# Designing a minibinder against tRNA 2-thiouridine synthesizing protein D

The target is tRNA 2-thiouridine synthesizing protein D from Idiomarina.

Target sequence: MAKLTLIVQSSASNQKRSIDALTFAKNAIKQGHEITCLFFYRQAVDHAVAQTPAENETLIQQWSDFKNQSGTPLVVCHTVAERIGIDEFHPSFQATGLTALSKAIATSDRTLQF

Starting binder sequence: GHSPSRLIFTYEKGNEYRYFEEIGPEAYELGRDMIREVLKKYKEYATLSYDPEKRRVTLTVKTKDWLMNITVEGVDDFDEFRYGN

Predicted starting complex, target first:
Amino acid sequence: MAKLTLIVQSSASNQKRSIDALTFAKNAIKQGHEITCLFFYRQAVDHAVAQTPAENETLIQQWSDFKNQSGTPLVVCHTVAERIGIDEFHPSFQATGLTALSKAIATSDRTLQF
Amino acid sequence: GHSPSRLIFTYEKGNEYRYFEEIGPEAYELGRDMIREVLKKYKEYATLSYDPEKRRVTLTVKTKDWLMNITVEGVDDFDEFRYGN
């Protein structure tokens, strides 16, 4: 059992990178690992827009299913969201600050970026 | 054309040690934003320093129980780490 922090940095429109992160997260849970923080940063904050673009609906539903099935919160960077004007979030996502990320990195065995 | 910016994160508590690094302009931005937010949170436990020869900013948070270092390399403007703009 390992404690993991995962950082997703690519836009939802880069669906391959997002799917890679989701697949890794699913496999980590299946292998008995703990995801301390699953953090959407930079362009990936667009996963959390309240009105999901049609081309991203399947992807965001897959992330939502993962959250509901695993209990792993999907966390977006509040600082980036505020900077780019996102003030309403898709219900599957929640916002927090970079101090929470720093603590998650500090308490994780591995931090991986997508 | 300078060397790419670099973020280095270390954490120590007891005999535990954690290390994370990232290279590139995204690492610079993450490090700067993280330094500013962590500095605000840990004020009295935090020391911010700048080495202009190495172009390196380091935030050290030292509590009774643990030590965290957040280092950004490739920095020419120390004020953007101090004033939170």
């Amino acid at each position: 059992m390992a404690k993991l922090t995962l950082i997703v940095q690519s836009s939802a429109s880069n669906q391959k990178r997002s799917i890679d992160a989701l697949t890794f997260a699913k496999n980590a849970i299946k292998q008995g690992h703990e995801i301390t923080c699953l953090f959407f940063y930079r362009q990936a904050v667009d996963h959390a827009v309240a009105q999901t673009p049609a081309e991203n609906e399947t992807l965001i539903q897959q992330w939502s299913d993962f959250k509901n099935q695993s209990g792993t919160p999907l966390v977006v960077c509040h600082t980036v969201a505020e900077r780019i004007g996102i003030d309403e979030f898709h219900p599957s996502f929640q916002a927090t600050g970079l101090t929470a990320l720093s603590k998650a990195i500090a308490t994780s065995d591995r931090t991986l970026q997508f | 054309g300078h060397s790419p910016s670099r973020l280095i994160f270390t954490y120590e508590k007891g005999n535990e040690y954690r290390y994370f690094e990232e290279i590139g302009p995204e690492a610079y931005e993450l490090g700067r934003d993280m330094i500013r937010e962590v500095l605000k949170k840990y004020k009295e436990y935090a020391t911010l320093s700048y080495d202009p020869e190495k172009r390196r900013v380091t935030l050290t948070v030292k509590t009774k129980d643990w030590l965290m270092n957040i280092t950004v390399e490739g920095v020419d403007d120390f004020d953007e780490f101090r004033y939170g703009n």

Every structure and binding outcome here is a computed prediction, not a measurement.

## The first helix and the sheet

The first variant carries M34S, in the binder's first helix, and is predicted to be strongly deleterious. M34 rests against target L101 and S102, whereas the serine variant cannot be placed reliably on the target. Serine is probably too short and polar to cover the leucine. The starting design remains the template, the best design so far and the basis of the next variant.

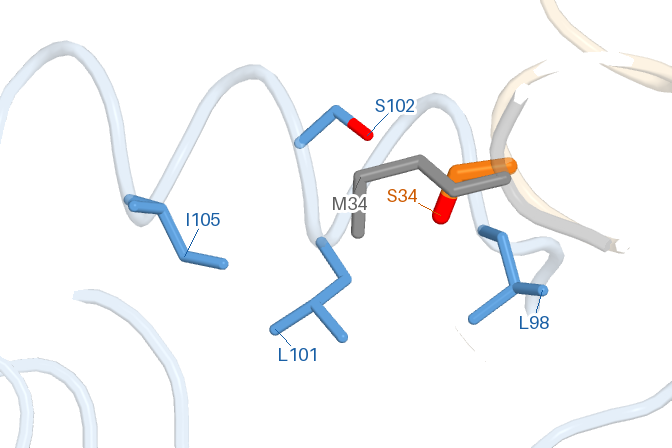
M34S beside target L101 and S102, with the old side chain gray, the new one orange and target residues blue. Each close-up shows one of several predicted models, with close polar atoms joined by dashes; the text goes by what most predictions agree on, which may be fewer bonds.

R18K, on the second strand, is predicted to be neutral. Lysine gives up arginine's hydrogen bond to the backbone of target S108, but still lies against A106 and S108 and forms the salt bridge with D109. A long, positive side chain appears sufficient. The template keeps R18.

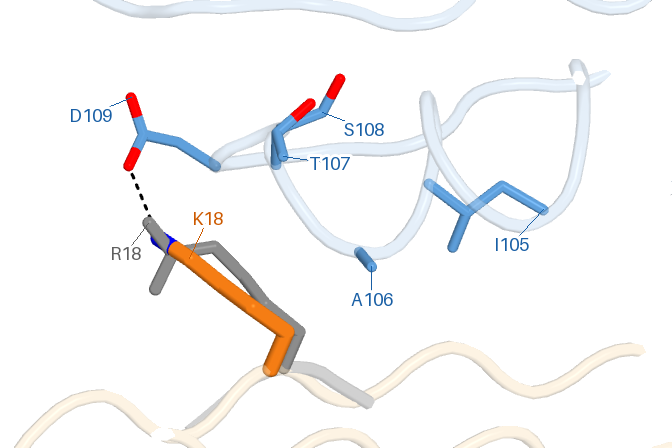
R18K with target A106, S108 and D109.

On the fifth strand, M68Q is expected to leave affinity about the same. Packing against target S102 gives way to a hydrogen bond with it, while binder D33 loses its salt bridge to target R83. These changes may offset each other, or both may be minor. M68 stays.

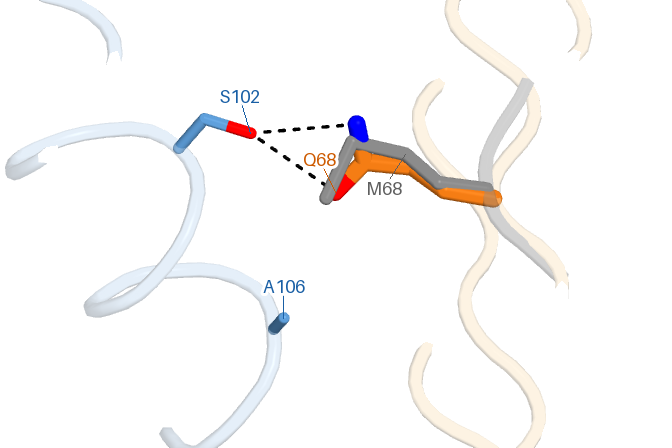
M68Q near target S102 and A106.

K41Y, in the first helix, is expected to enhance affinity. Lysine touches target T99; tyrosine does too, and also packs against and hydrogen-bonds to target K103. A neutral ring plausibly suits this lysine-bearing surface better than another positive charge. Although binder V38 and M68 lose contact with target T99 and S102, respectively, the variant becomes the template.

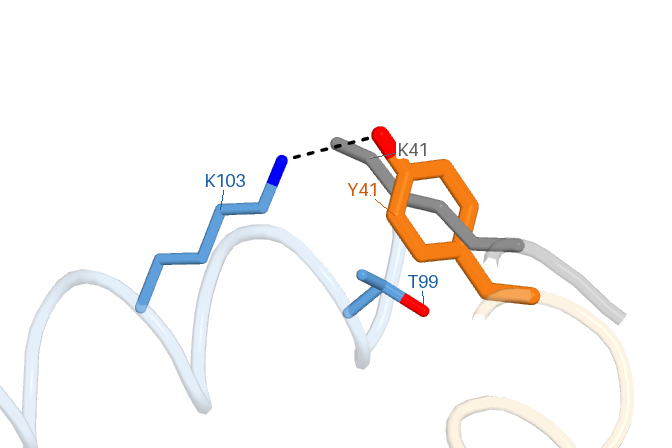
K41Y facing target T99 and K103.

E22M, on the second strand, is predicted to be strongly beneficial. Both side chains lie against target Q113, and binder F20 loses its contact with that residue, so the contacts do not explain the gain. One possibility is that an uncharged residue avoids the cost of stripping water from a carboxylate. M22 enters the template.

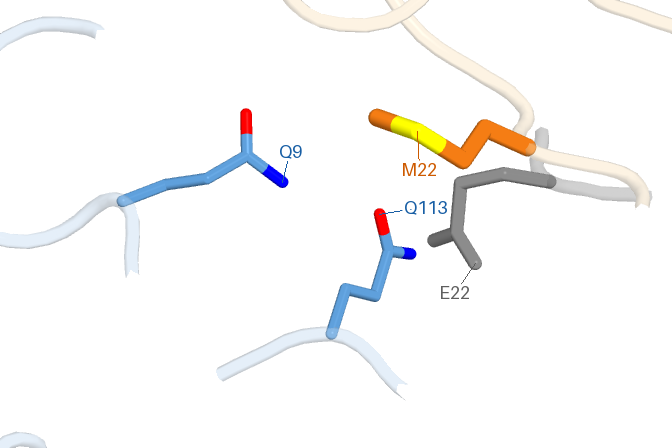
E22M alongside target Q9 and Q113.

## Polar contacts along the helix

The substitution E29S is expected to reduce affinity. Glutamate packs against target R42 and forms a salt bridge with it, whereas serine offers it only a hydrogen bond. The backbone hydrogen bond to target Y41 survives, and binder M34 gains contact with target L98, but apparently this does not make up for the lost charge pair. E29 is retained.

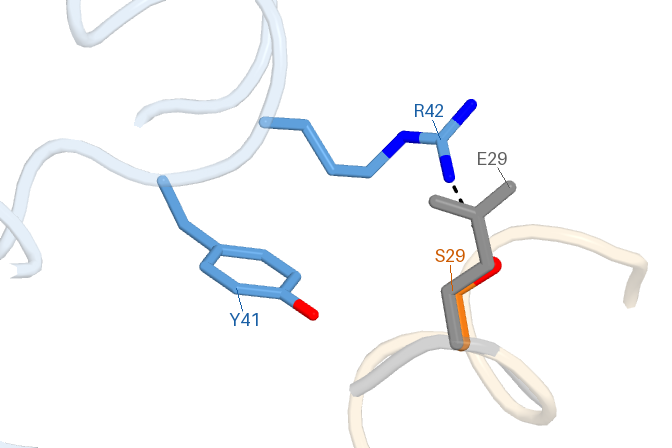
E29S with target Y41 and R42.

At the binder's own position 41, Y41H is predicted to be neutral. Histidine stays against target T99 but loses both the packing and the hydrogen bond with K103. This suggests that tyrosine's advantage comes more from placing a ring on T99, or from removing lysine's charge, than from reaching K103. The template keeps tyrosine.

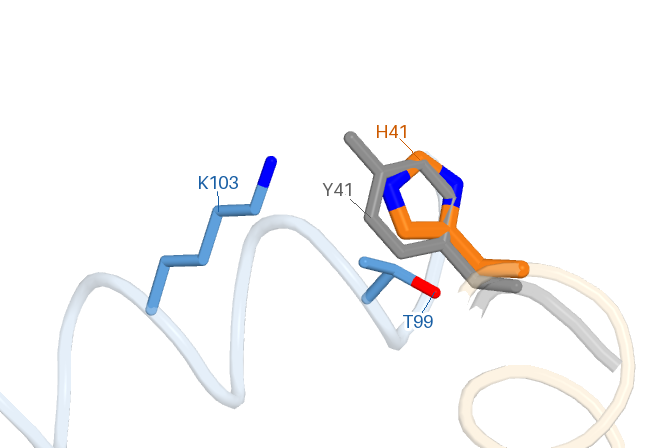
Binder Y41H beside target T99 and K103.

## The nonpolar surface shared by sheet and helix

A large reduction in affinity is expected for F9N, on the first strand. Phenylalanine spans target S102, I105 and A106, and with asparagine no dependable bound arrangement emerges. A small amide is probably poor cover for this largely nonpolar stretch of helix. F9 stays.

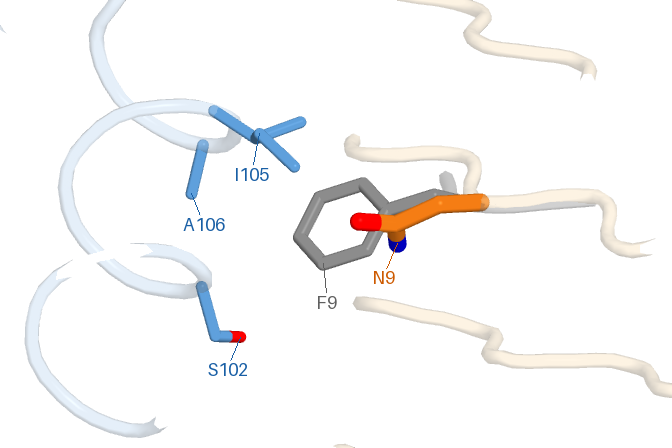
F9N opposite target S102, I105 and A106.

The next variant combines Y11I, M34T and E37Q, and is predicted to be strongly deleterious. In the template, Y11 touches target A106, M34 covers target L101 and S102, and E37 hydrogen-bonds to target T79 and the L98 backbone while packing against L98. The variant has no reliable modelled complex and is set aside. Losing M34 is a plausible cause, given M34S, but the three effects cannot be separated.

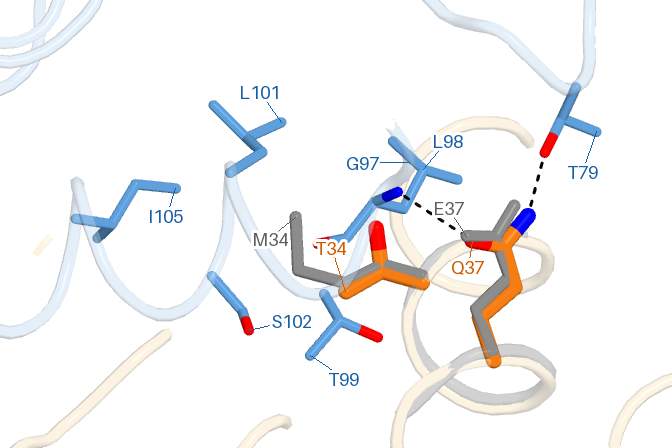
E37Q and M34T with target T79, L98, L101 and S102.

Y11F, on the first strand, is expected to make little difference to affinity. Phenylalanine meets target A106 as tyrosine does, so the hydroxyl appears dispensable. The template retains Y11.

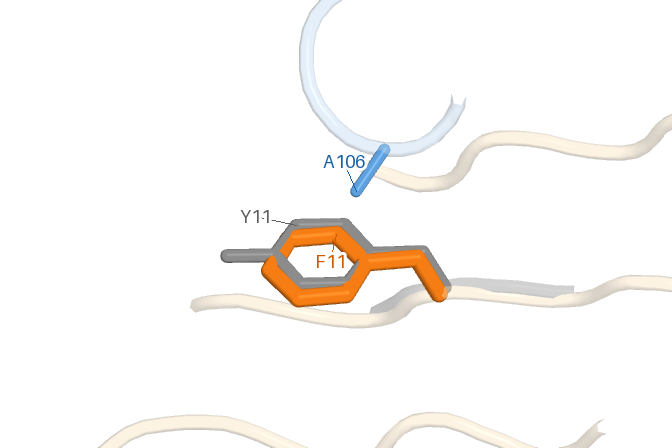
Y11F next to target A106.

Together, the binder substitutions M34R, E37D and Y41E are expected to reduce affinity sharply. No convincing complex is modelled, leaving no new contacts to compare. Arginine would bring charge against target L101, aspartate may be too short to reach target T79 and the L98 backbone, and glutamate removes the ring from target T99. Any of these could contribute, and none is carried forward.

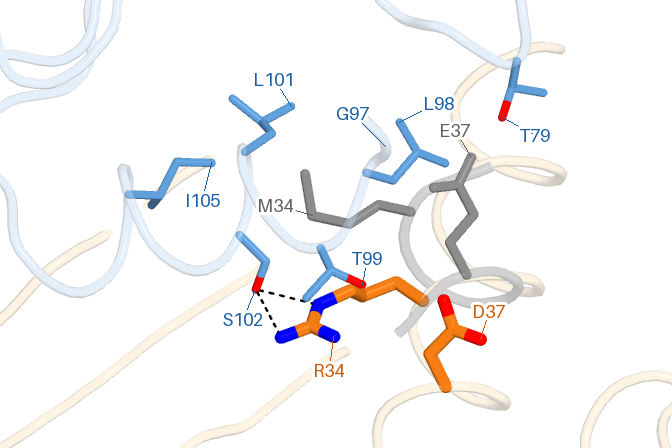
M34R and E37D near target T79, L98, L101 and S102.

L30V, in the first helix, is predicted to be strongly deleterious. Valine still touches target Y41, as leucine does, but binder E29 loses its backbone hydrogen bond to that tyrosine, while binder F20 regains contact with target Q113. These shifts only partly explain so large an effect. Valine, shorter and branched at its beta carbon, may both fill the space poorly and suit the helix less well. L30 stays.

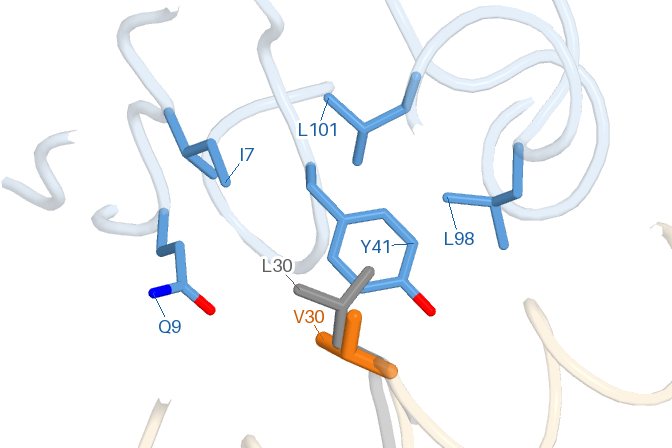
L30V among target I7, Y41, L98 and L101.

Reduced affinity is expected for F20V, on the second strand. Phenylalanine reaches target I7, I105 and T111, whereas valine falls short of I7. Binder M34 and V38 pick up contacts with target L98 and T99, respectively, but the ring's reach seems to matter more. The template keeps F20.

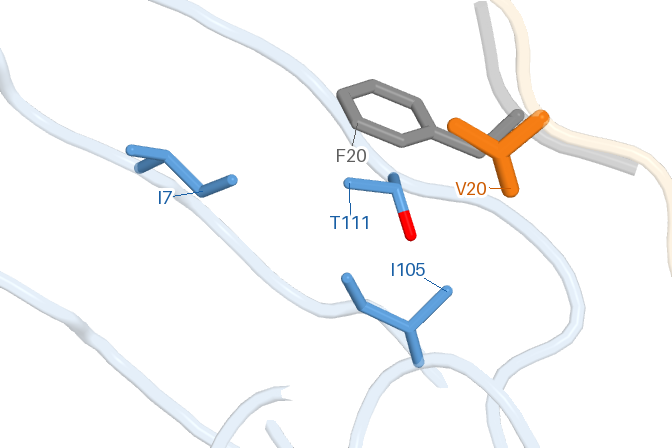
F20V with target I7, I105 and T111.

## Around target Q113, Y41 and D109

The combination of M22S, L39F and E80Y is predicted to be beneficial. Serine replaces methionine's packing against target Q113 with a hydrogen bond, a natural pairing of hydroxyl and amide, and binder F20 again touches Q113. Binder positions 39 and 80, in the first and second helices, make no lasting target contact before or after. They could still act through the binder's fold, so the gain cannot be assigned to serine alone. All three substitutions enter the template.

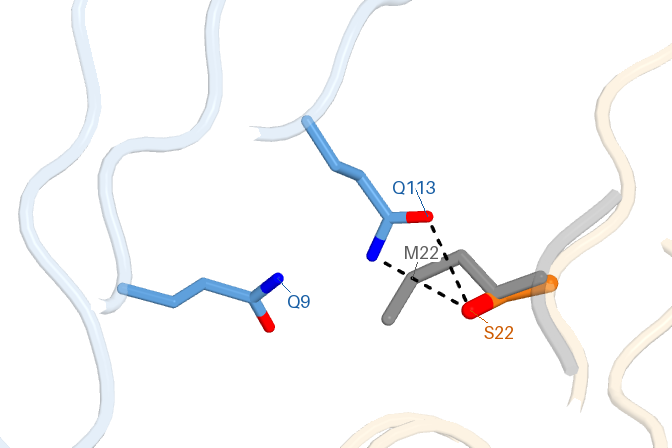
M22S beside target Q9 and Q113.

L30R is expected to reduce affinity greatly. In this template, leucine rests against target Y41 and makes a backbone hydrogen bond to it; with arginine, the binder's placement becomes uncertain. Taken with L30V, this suggests a site that needs both leucine's shape and its nonpolar character. L30 is retained.

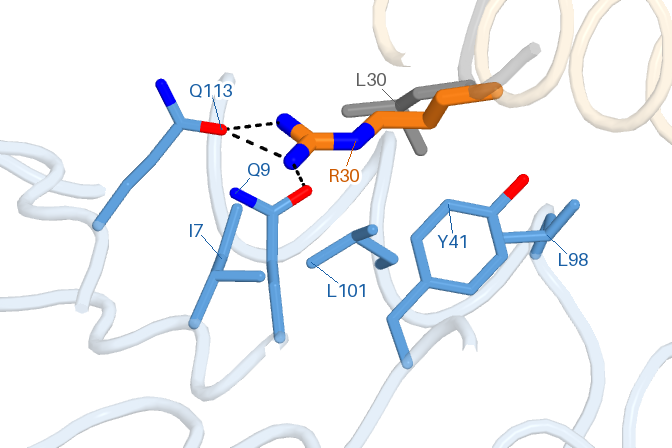
L30R among target I7, Y41, L98 and L101.

A variant with R18H, E26G and D33L is predicted to be deleterious. Histidine keeps the contact with target A106 and the hydrogen bond to the S108 backbone, and adds packing against S108, but loses the salt bridge to D109. Glycine all but abandons glutamate's contact with target R42. Leucine lies against target T79 and L98, without aspartate's salt bridge to target R83 or hydrogen bond to target Y41. Binder E29 also loses its backbone hydrogen bond to target Y41, and binder M68 its contact with target S102. The lost charge pairs are a plausible cause, though no substitution is isolated. The template is unchanged.

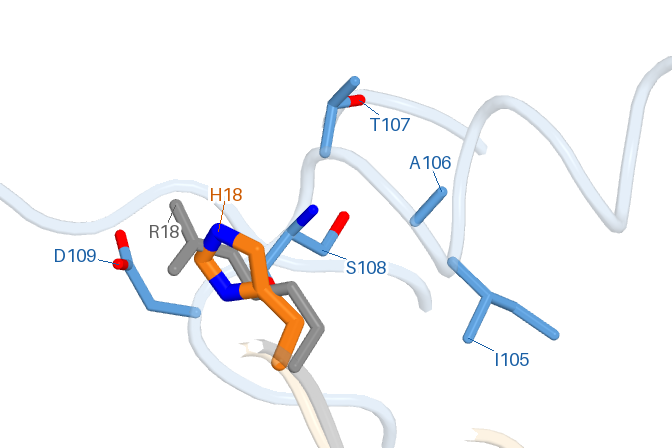
R18H with target A106, S108 and D109.

## The whole interface

The best design carries E22S, L39F, K41Y and E80Y relative to the start. It has a confidently modelled interface, and its affinity is expected to be greatly enhanced.

Final binder sequence: GHSPSRLIFTYEKGNEYRYFESIGPEAYELGRDMIREVFKYYKEYATLSYDPEKRRVTLTVKTKDWLMNITVEGVDDFDYFRYGN

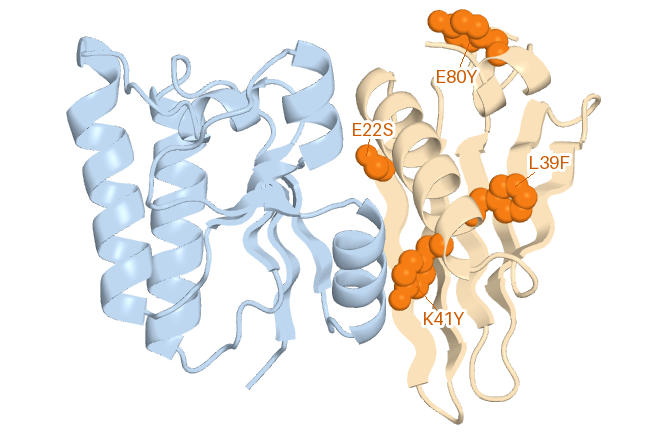
The final complex, with the target pale blue, the binder pale orange and side chains that differ from the start as orange spheres.

The predictions favor a binder built around large nonpolar side chains: F9 over target I105 and A106, F20 against target I105 and T111, L30 against target Y41, and M34 against target L101 and S102. They also favor a ring at binder position 41, either tyrosine or histidine, on target T99, and an uncharged residue at binder position 22 facing target Q113. Methionine serves there on its own, while serine is supported only alongside L39F and E80Y.

Around this core, the favored designs pair binder E29 with target R42, and arginine or lysine at binder position 18 with target D109. They also keep binder D33 near target R83 and binder E37 near target T79, although neither is tested alone. Binder position 11 accepts phenylalanine, and position 68 accepts glutamine. The predictions argue against shrinking the core side chains, making them polar or charged, or giving up the salt bridge to target R42.